The surface covered by this nanobody ran from a largely polar helix, across hydrophobic side chains, to an exposed strand of the target, an antibiotic biosynthesis monooxygenase from Bacillaceae.

Target sequence: MIRVVCKAKLKPGVNIEEYLEIAREVVLETRKEKGCIMYTLHEDINDPSILTTLEEWEDEESINQHNKSKHILRMVPELRKLRESTEINLYKEVK

Starting nanobody: QVQLQESGGGLVQAGGSLRLSCAASGNISSLYYMGWYRQAPGKEREFVAAITINGKTDYADSVKGRFTISRDNAKNTVYLQMNSLKPEDTAVYYCASDGLSYWGQGTQVTVSS

The predicted pose of the binder on its target:
């Protein structure tokens, strides 16, 4: 199992609902993917312009297929236009 | 914040070769997945090749056997060796990482007949 945190900060003045409309579709399509265990969108409690996905994937292959999927190729470039910055970190559990 | 910088594009005759590079910089604690994507005028972006931090590779059918992706983890750099180039390979080539959230500015590859 691989856990992912994708933290996005939106550009100043961006319409947050425009971002959420696209991001919600990404969530819905990604949850249909084989090997997607969890894919959830969150707003930072203190800053509504910081939007974070918390993700769980079965394995490396699941993430590889995600990165090639049509919905990601179509929609993530549109999200990126609205982001000032993005930070992605991948984790595995330490037993 | 991660920044990706592509280089190595240019004009080449059909049958020729080019080697693209993608250097990653910034807060790069781990770049698990790095890949090449391309977009020709009037077409959608498409997957070309990818490599994971563990060296597992994947290729689009249209480039398999002609293109080779490799990675130098110490330099945080990924390479795309493109051999036997065809006019159909003409496109802007983009380096992308981790869910396509990190994306380069692109480098133009033009293959003339």
């Amino acid at each position: 199992m691989i856990r992912v945190v994708c933290k996005a900060k939106l550009k100043p003045g961006v319409n947050i609902e425009e971002y959420l409309e696209i991001a919600r579709e990404v969530v819905l399509e990604t949850r249909k993917e084989k090997g997607c265990i969890m894919y959830t969108l969150h707003e930072d409690i203190n800053d509504p312009s910081i939007l974070t996905t918390l993700e769980e994937w079965e394995d490396e292959e699941s993430i590889n297929q995600h990165n090639k999927s049509k919905h990601i190729l179509r929609m993530v470039p549109e999200l990126r236009k609205l982001r000032e910055s993005t930070e992605i970190n991948l984790y595995k559990e330490v037993k | 914040q991660v920044q990706l910088q592509e280089s190595g594009g240019g004009l080449v005759q059909a049958g020729g070769s080019l080697r693209l590079s993608c250097a990653a910089s910034g807060n790069i604690s781990s770049l698990y997945y790095m890949g090449w994507y391309r977009q020709a005028p009037g077409k959608e972006r498409e997957f070309v090749a990818a490599i994971t931090i563990n060296g597992k590779t994947d290729y689009a059918d249209s480039v398999k056997g002609r293109f080779t992706i490799s990675r130098d983890n110490a330099k945080n750099t990924v390479y795309l060796q493109m051999n036997s180039l065809k006019p159909e390979d003409t496109a802007v080539y983009y380096c992308a990482s981790d869910g396509l959230s990190y994306w380069g500015q692109g480098t133009q590859v033009t293959v003339s007949s």

All structures were modeled, and every verdict on binding was a prediction drawn from them, with nothing measured. Residues were numbered sequentially along each chain, without an antibody numbering scheme.

The first variant, Y32Q with D98N, was strongly disfavored by the calculation. Tyr32 in CDR1 had hydrogen-bonded to target Glu60 and rested against target Leu90, while Asp98 in CDR3 had lain against target Ile88. The variant could not be placed reliably, and neither mutation could be blamed alone.

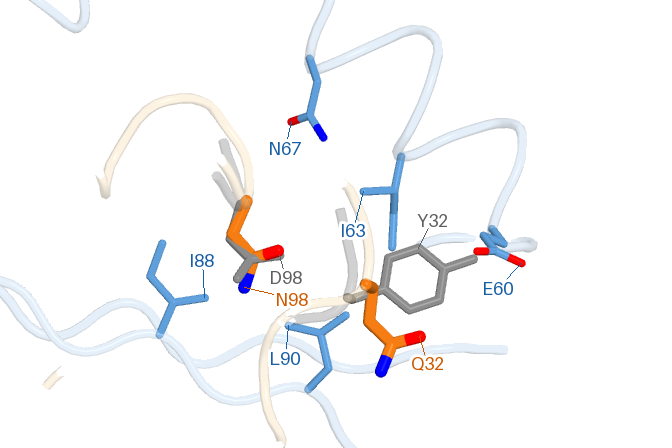
Y32Q and D98N near target Glu60, Ile88 and Leu90, with old side chains in gray, new ones in orange and target residues in blue. These views use one predicted model apiece and draw its polar contacts as dashes; the text follows the consensus of the predictions, so the two can differ.

Y33W, in CDR1, was predicted to strengthen binding greatly and gave the new parent sequence. Both rings lay against target Asn64 and Asn67, but tryptophan added a hydrogen bond to Asn64. A broad ring carrying its own donor probably suited this amide-rich stretch of helix, although contacts also shifted elsewhere, notably around target Ile88.

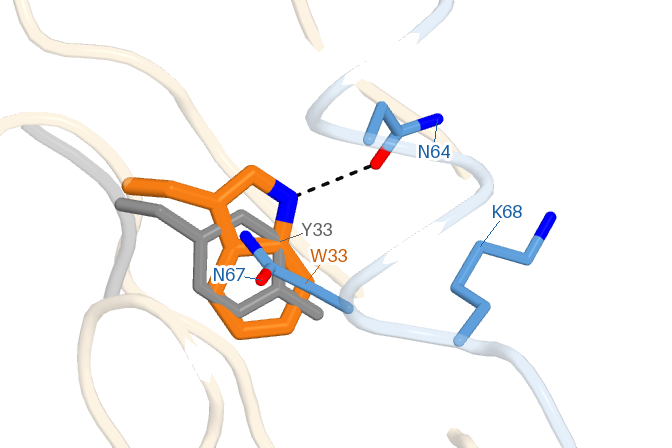
Y33W beside target Asn64, Asn67 and Lys68.

The calculation favored Y32F with K56S, and both were carried forward. Binder Phe32 gave up the hydrogen bond to target Glu60 but touched Ile63 as well as Glu60 and Leu90, suggesting that the ring mattered more than the hydroxyl. In CDR2, Ser56 only grazed target Glu60, where lysine had made fuller contact.

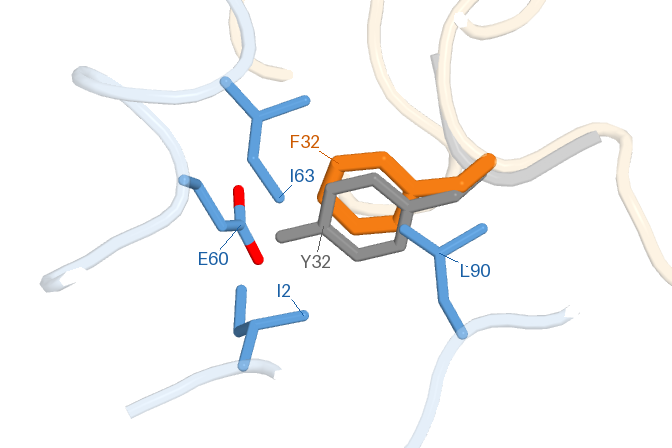
Y32F among target Glu60, Ile63 and Leu90.

A variant with N27G, S29V and L100Q was expected to be a much weaker binder. The two CDR1 positions lost their faint contacts with target Glu87 and Asn89. Gln100 in CDR3 stayed against target Ile72 and Leu73 and hydrogen-bonded to the backbone of Asn67, but a polar amide may have been costly on that hydrophobic patch.

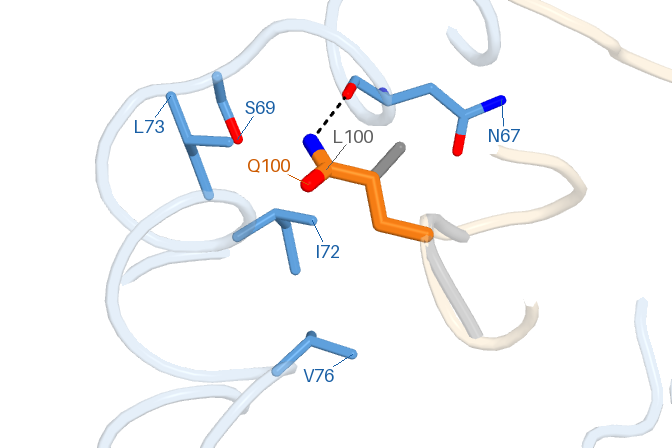
L100Q near target Asn67, Ile72 and Leu73.

Together, F32M, W33N and S56N were predicted to be highly damaging. No dependable complex emerged. Removing both CDR1 rings, which had covered the target helix from Glu60 to Asn67, was a plausible cause.

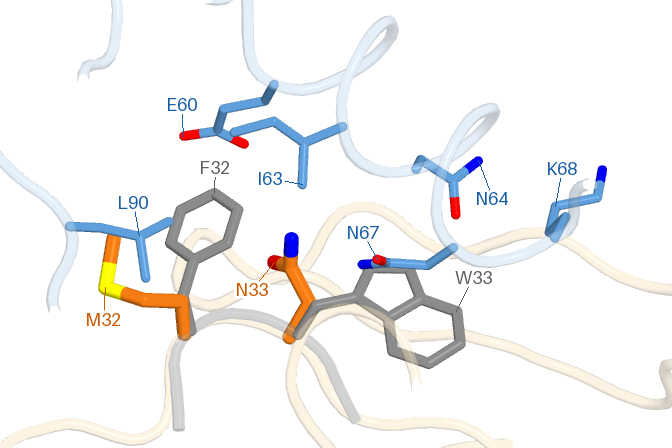
F32M and W33N laid onto the parent's pose near target Glu60, Ile63, Asn64 and Asn67.

Combining F32Y, W33L and T52N was predicted to weaken binding sharply, and left the binding mode uncertain. Tyrosine had already been accommodated at binder position 32, and Thr52 in CDR2 had only brushed target Glu60. Suspicion therefore fell on binder Leu33, which could not supply tryptophan's hydrogen bond to target Asn64.

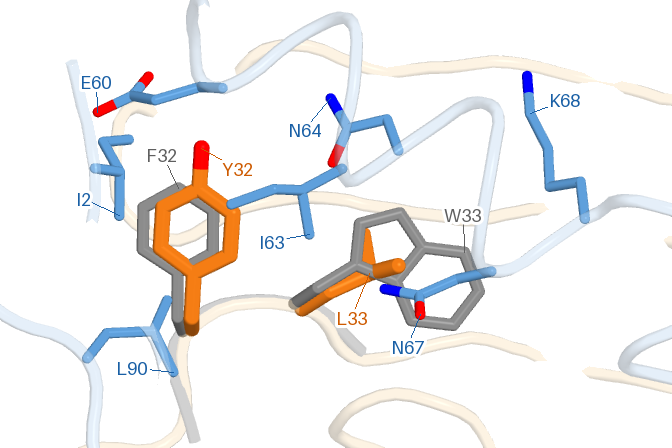
F32Y and W33L near target Glu60, Asn64, Asn67 and Leu90.

F32D, D98L and L100I were heavily disfavored as a set, and the model found no convincing placement. An aspartate facing target Glu60 and two hydrophobic side chains seemed a poor match, but the CDR3 mutations could also have disturbed packing at target Ile88, Ile72 and Leu73.

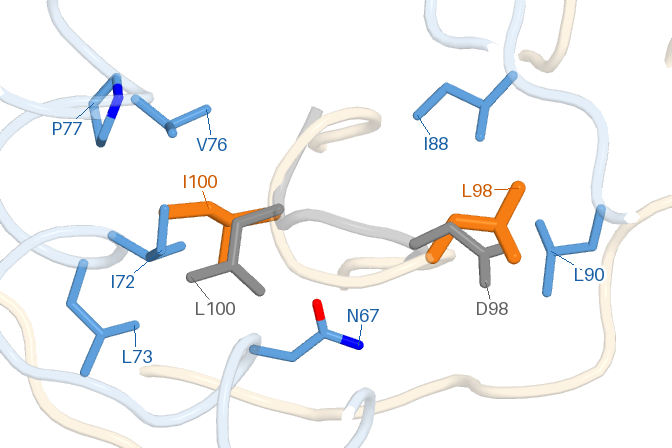
L100I and D98L near target Ile72, Leu73 and Ile88.

S101E, in CDR3, was predicted to be tolerated, with essentially no change, and was not retained. Glutamate replaced serine's hydrogen bond to target Arg83 with a salt bridge, kept the backbone hydrogen bond to Arg80 and reached Cys6 and Thr86. The cost of taking a charge out of water may have offset these gains.

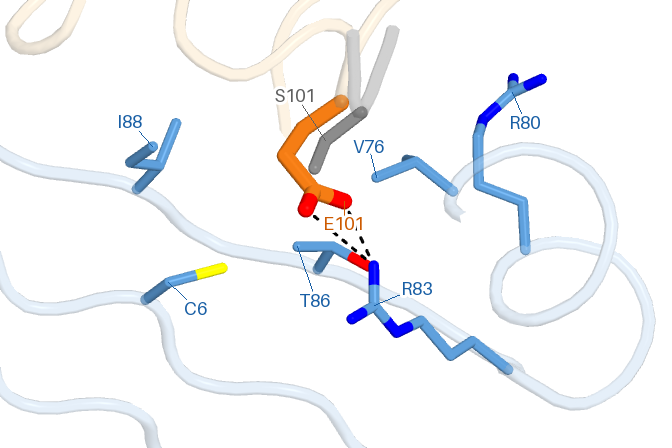
S101E beside target Cys6, Arg80, Arg83 and Thr86.

L100V was predicted to weaken binding substantially. Binder Leu100 had rested on target Ile72 and Leu73, whereas valine touched Ile72, Val76 and Pro77. Hydrophobicity alone was evidently insufficient, and the shorter, beta-branched side chain probably fitted this patch less well.

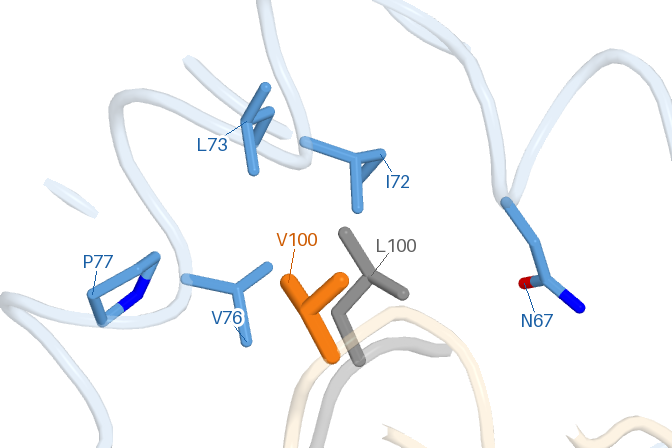
L100V among target Ile72, Leu73, Val76 and Pro77.

With S30G, D58V and S101A, the nanobody was expected to be a far weaker binder, and its position on the target was unresolved. Binder Ser30 had hydrogen-bonded to the backbone of target Ile88, and binder Ser101 to target Arg83. Asp58 in CDR2 had engaged target Asn64 and Lys68. All three lost their polar groups at once, so their shares were unknown.

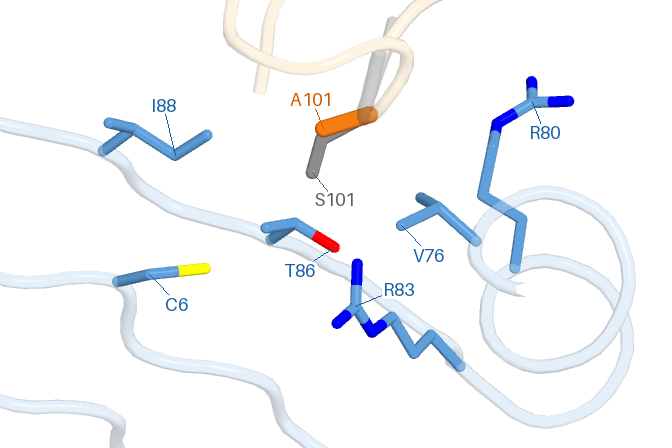
S101A laid onto the parent's pose near target Arg80, Arg83 and Thr86.

D58E was strongly disfavored by the calculation. The longer acid kept the salt bridge to target Lys68, but lost the hydrogen bond to Asn64 and sat near the like charge of Glu61. Aspartate apparently had the length to serve both Asn64 and Lys68.

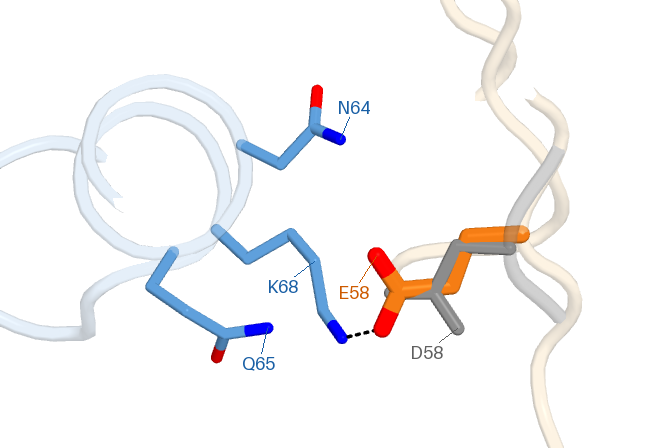
D58E beside target Asn64, Gln65 and Lys68.

Pairing W33Y with L100F was predicted to be very damaging and yielded no trustworthy pose. The reversion presumably surrendered tryptophan's advantage at target Asn64. Since the starting nanobody had been placed with Tyr33, the bulkier binder Phe100 may have added a poor fit against target Ile72 and Leu73.

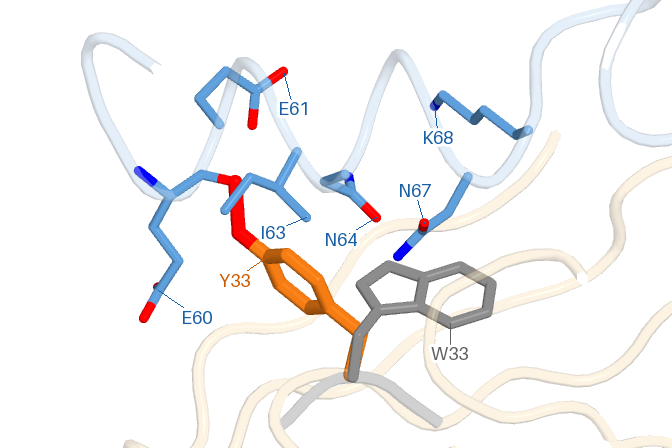
W33Y near target Glu60, Asn64 and Asn67.

N27L, D58R and G99F were together predicted to weaken binding greatly. Phe99 in CDR3 reached target Val4, Ile63, His66, Ile88 and Leu90, while binder Leu27 made no lasting contact. Binder Arg58 traded the salt bridge with target Lys68 for one with Glu61 and lost the hydrogen bond to Asn64, against which binder Trp33 no longer packed. Those losses on the helix may have outweighed the new ring's contacts.

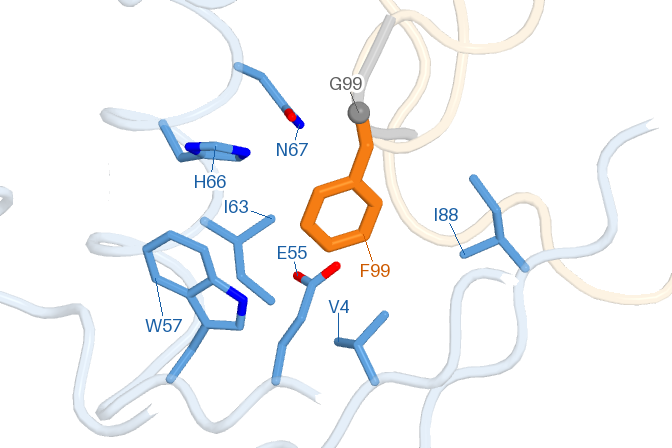
G99F among target Val4, Ile63, His66 and Ile88.

The CDR3 combination D98M, G99E and S101E was predicted to be advantageous and became the parent sequence. Binder Met98 extended beyond target Ile88 to Val4, Ile63 and Leu90, a natural setting for a flexible nonpolar chain. Binder Glu99 kept its backbone hydrogen bond to target Asn67 and touched His66 and Ile88, though it approached the acidic Glu55. Binder Glu101 formed salt bridges with target Arg80 and Arg83 and a hydrogen bond to Thr86. Because S101E alone had been neutral, the gain probably depended on the other mutations or on the combination.

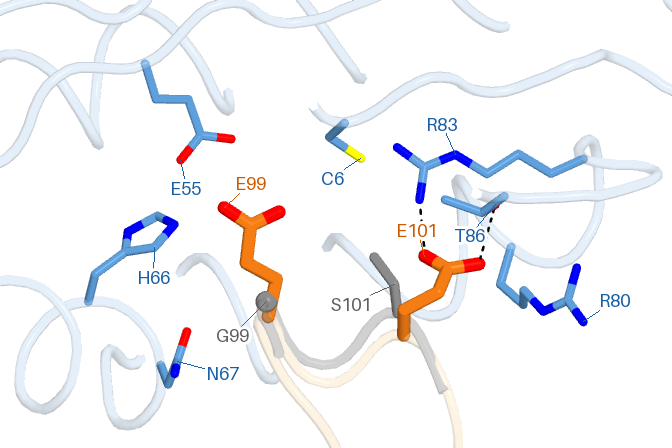
S101E and G99E near target Glu55, His66, Arg80 and Arg83.

The calculation strongly disfavored F32D with W33F. Binder Asp32 made no stable contact, and binder Phe33 moved onto target Glu60, Ile63 and Leu90, leaving Asn64 and Asn67. One ring seemingly could not cover both sites.

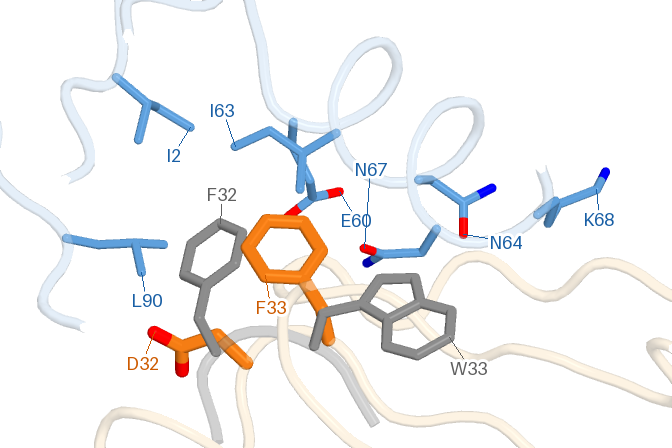
W33F and F32D near target Glu60, Ile63, Asn64 and Leu90.

A variant carrying S56K, M98D and E99Y was expected to be a weaker binder. Binder Tyr99 replaced a like-charge approach to target Glu55 with a hydrogen bond, and binder Lys56 regained contact with target Glu60. However, binder Asp98 only skimmed the surface, and binder Ser29 lost its hold on target Ile88 and Asn89. Losing methionine's hydrophobic packing was a likely contributor.

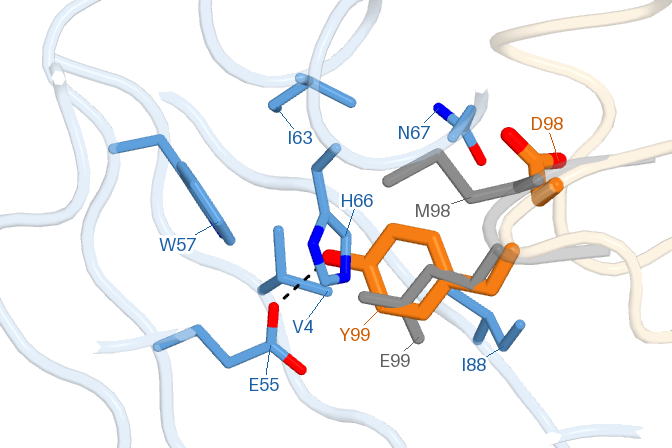
E99Y and M98D near target Val4, Glu55, Ile63 and Ile88.

M34I, N54H and Y102W were jointly predicted to strengthen binding and were kept. Ile34 in CDR1 stayed out of steady contact, and His54 in CDR2 preserved asparagine's interactions with target Glu60. Trp102 in CDR3 exchanged a hydrogen bond to the backbone of target Thr86 for packing against Thr86 and Ile88. Binder Asn27 and Ser29 now hydrogen-bonded to the target backbone at Ile88 and Leu90, respectively. A better fit along this strand was plausible, though no mutation was tested alone.

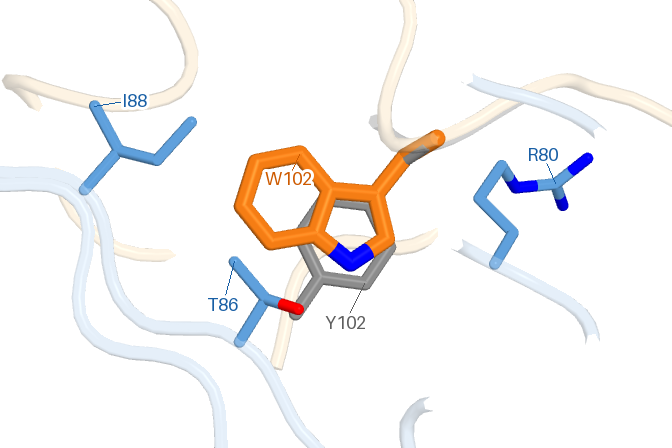
Y102W beside target Arg80, Thr86 and Ile88.

That variant was the best overall, with a confidently modeled interface, and was expected to be a much stronger binder than the starting nanobody. It carried Y32F, Y33W, M34I, N54H, K56S, D98M, G99E, S101E and Y102W.

Final sequence: QVQLQESGGGLVQAGGSLRLSCAASGNISSLFWIGWYRQAPGKEREFVAAITIHGSTDYADSVKGRFTISRDNAKNTVYLQMNSLKPEDTAVYYCASMELEWWGQGTQVTVSS

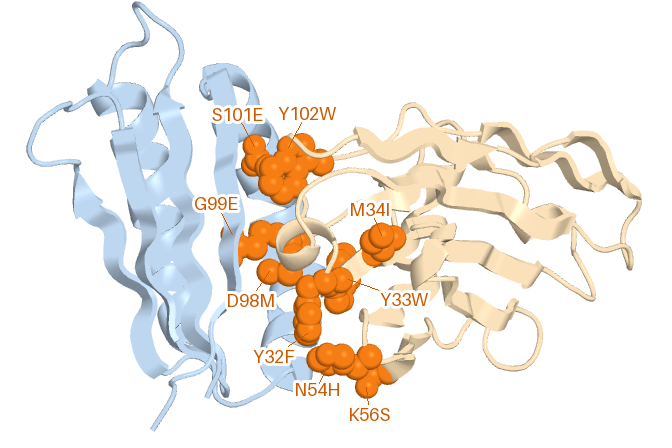
The final complex, with the target in pale blue, the binder in pale orange and side chains that differ from the start as orange spheres.

The predictions most clearly favored three binder residues: Trp33 for packing and hydrogen bonding at target Asn64, the short acid Asp58 between target Asn64 and Lys68, and Leu100 against target Ile72 and Leu73. Evidence from combinations also supported a nonpolar ring at binder position 32, methionine at 98 and tryptophan at 102 over the target's hydrophobic surface. An acid at binder position 101 suited the target's arginines but brought no predicted gain alone. The changes to avoid, by these calculations, were removing the rings at binder positions 32 and 33 and altering positions 58 or 100, where even conservative mutations were strongly disfavored.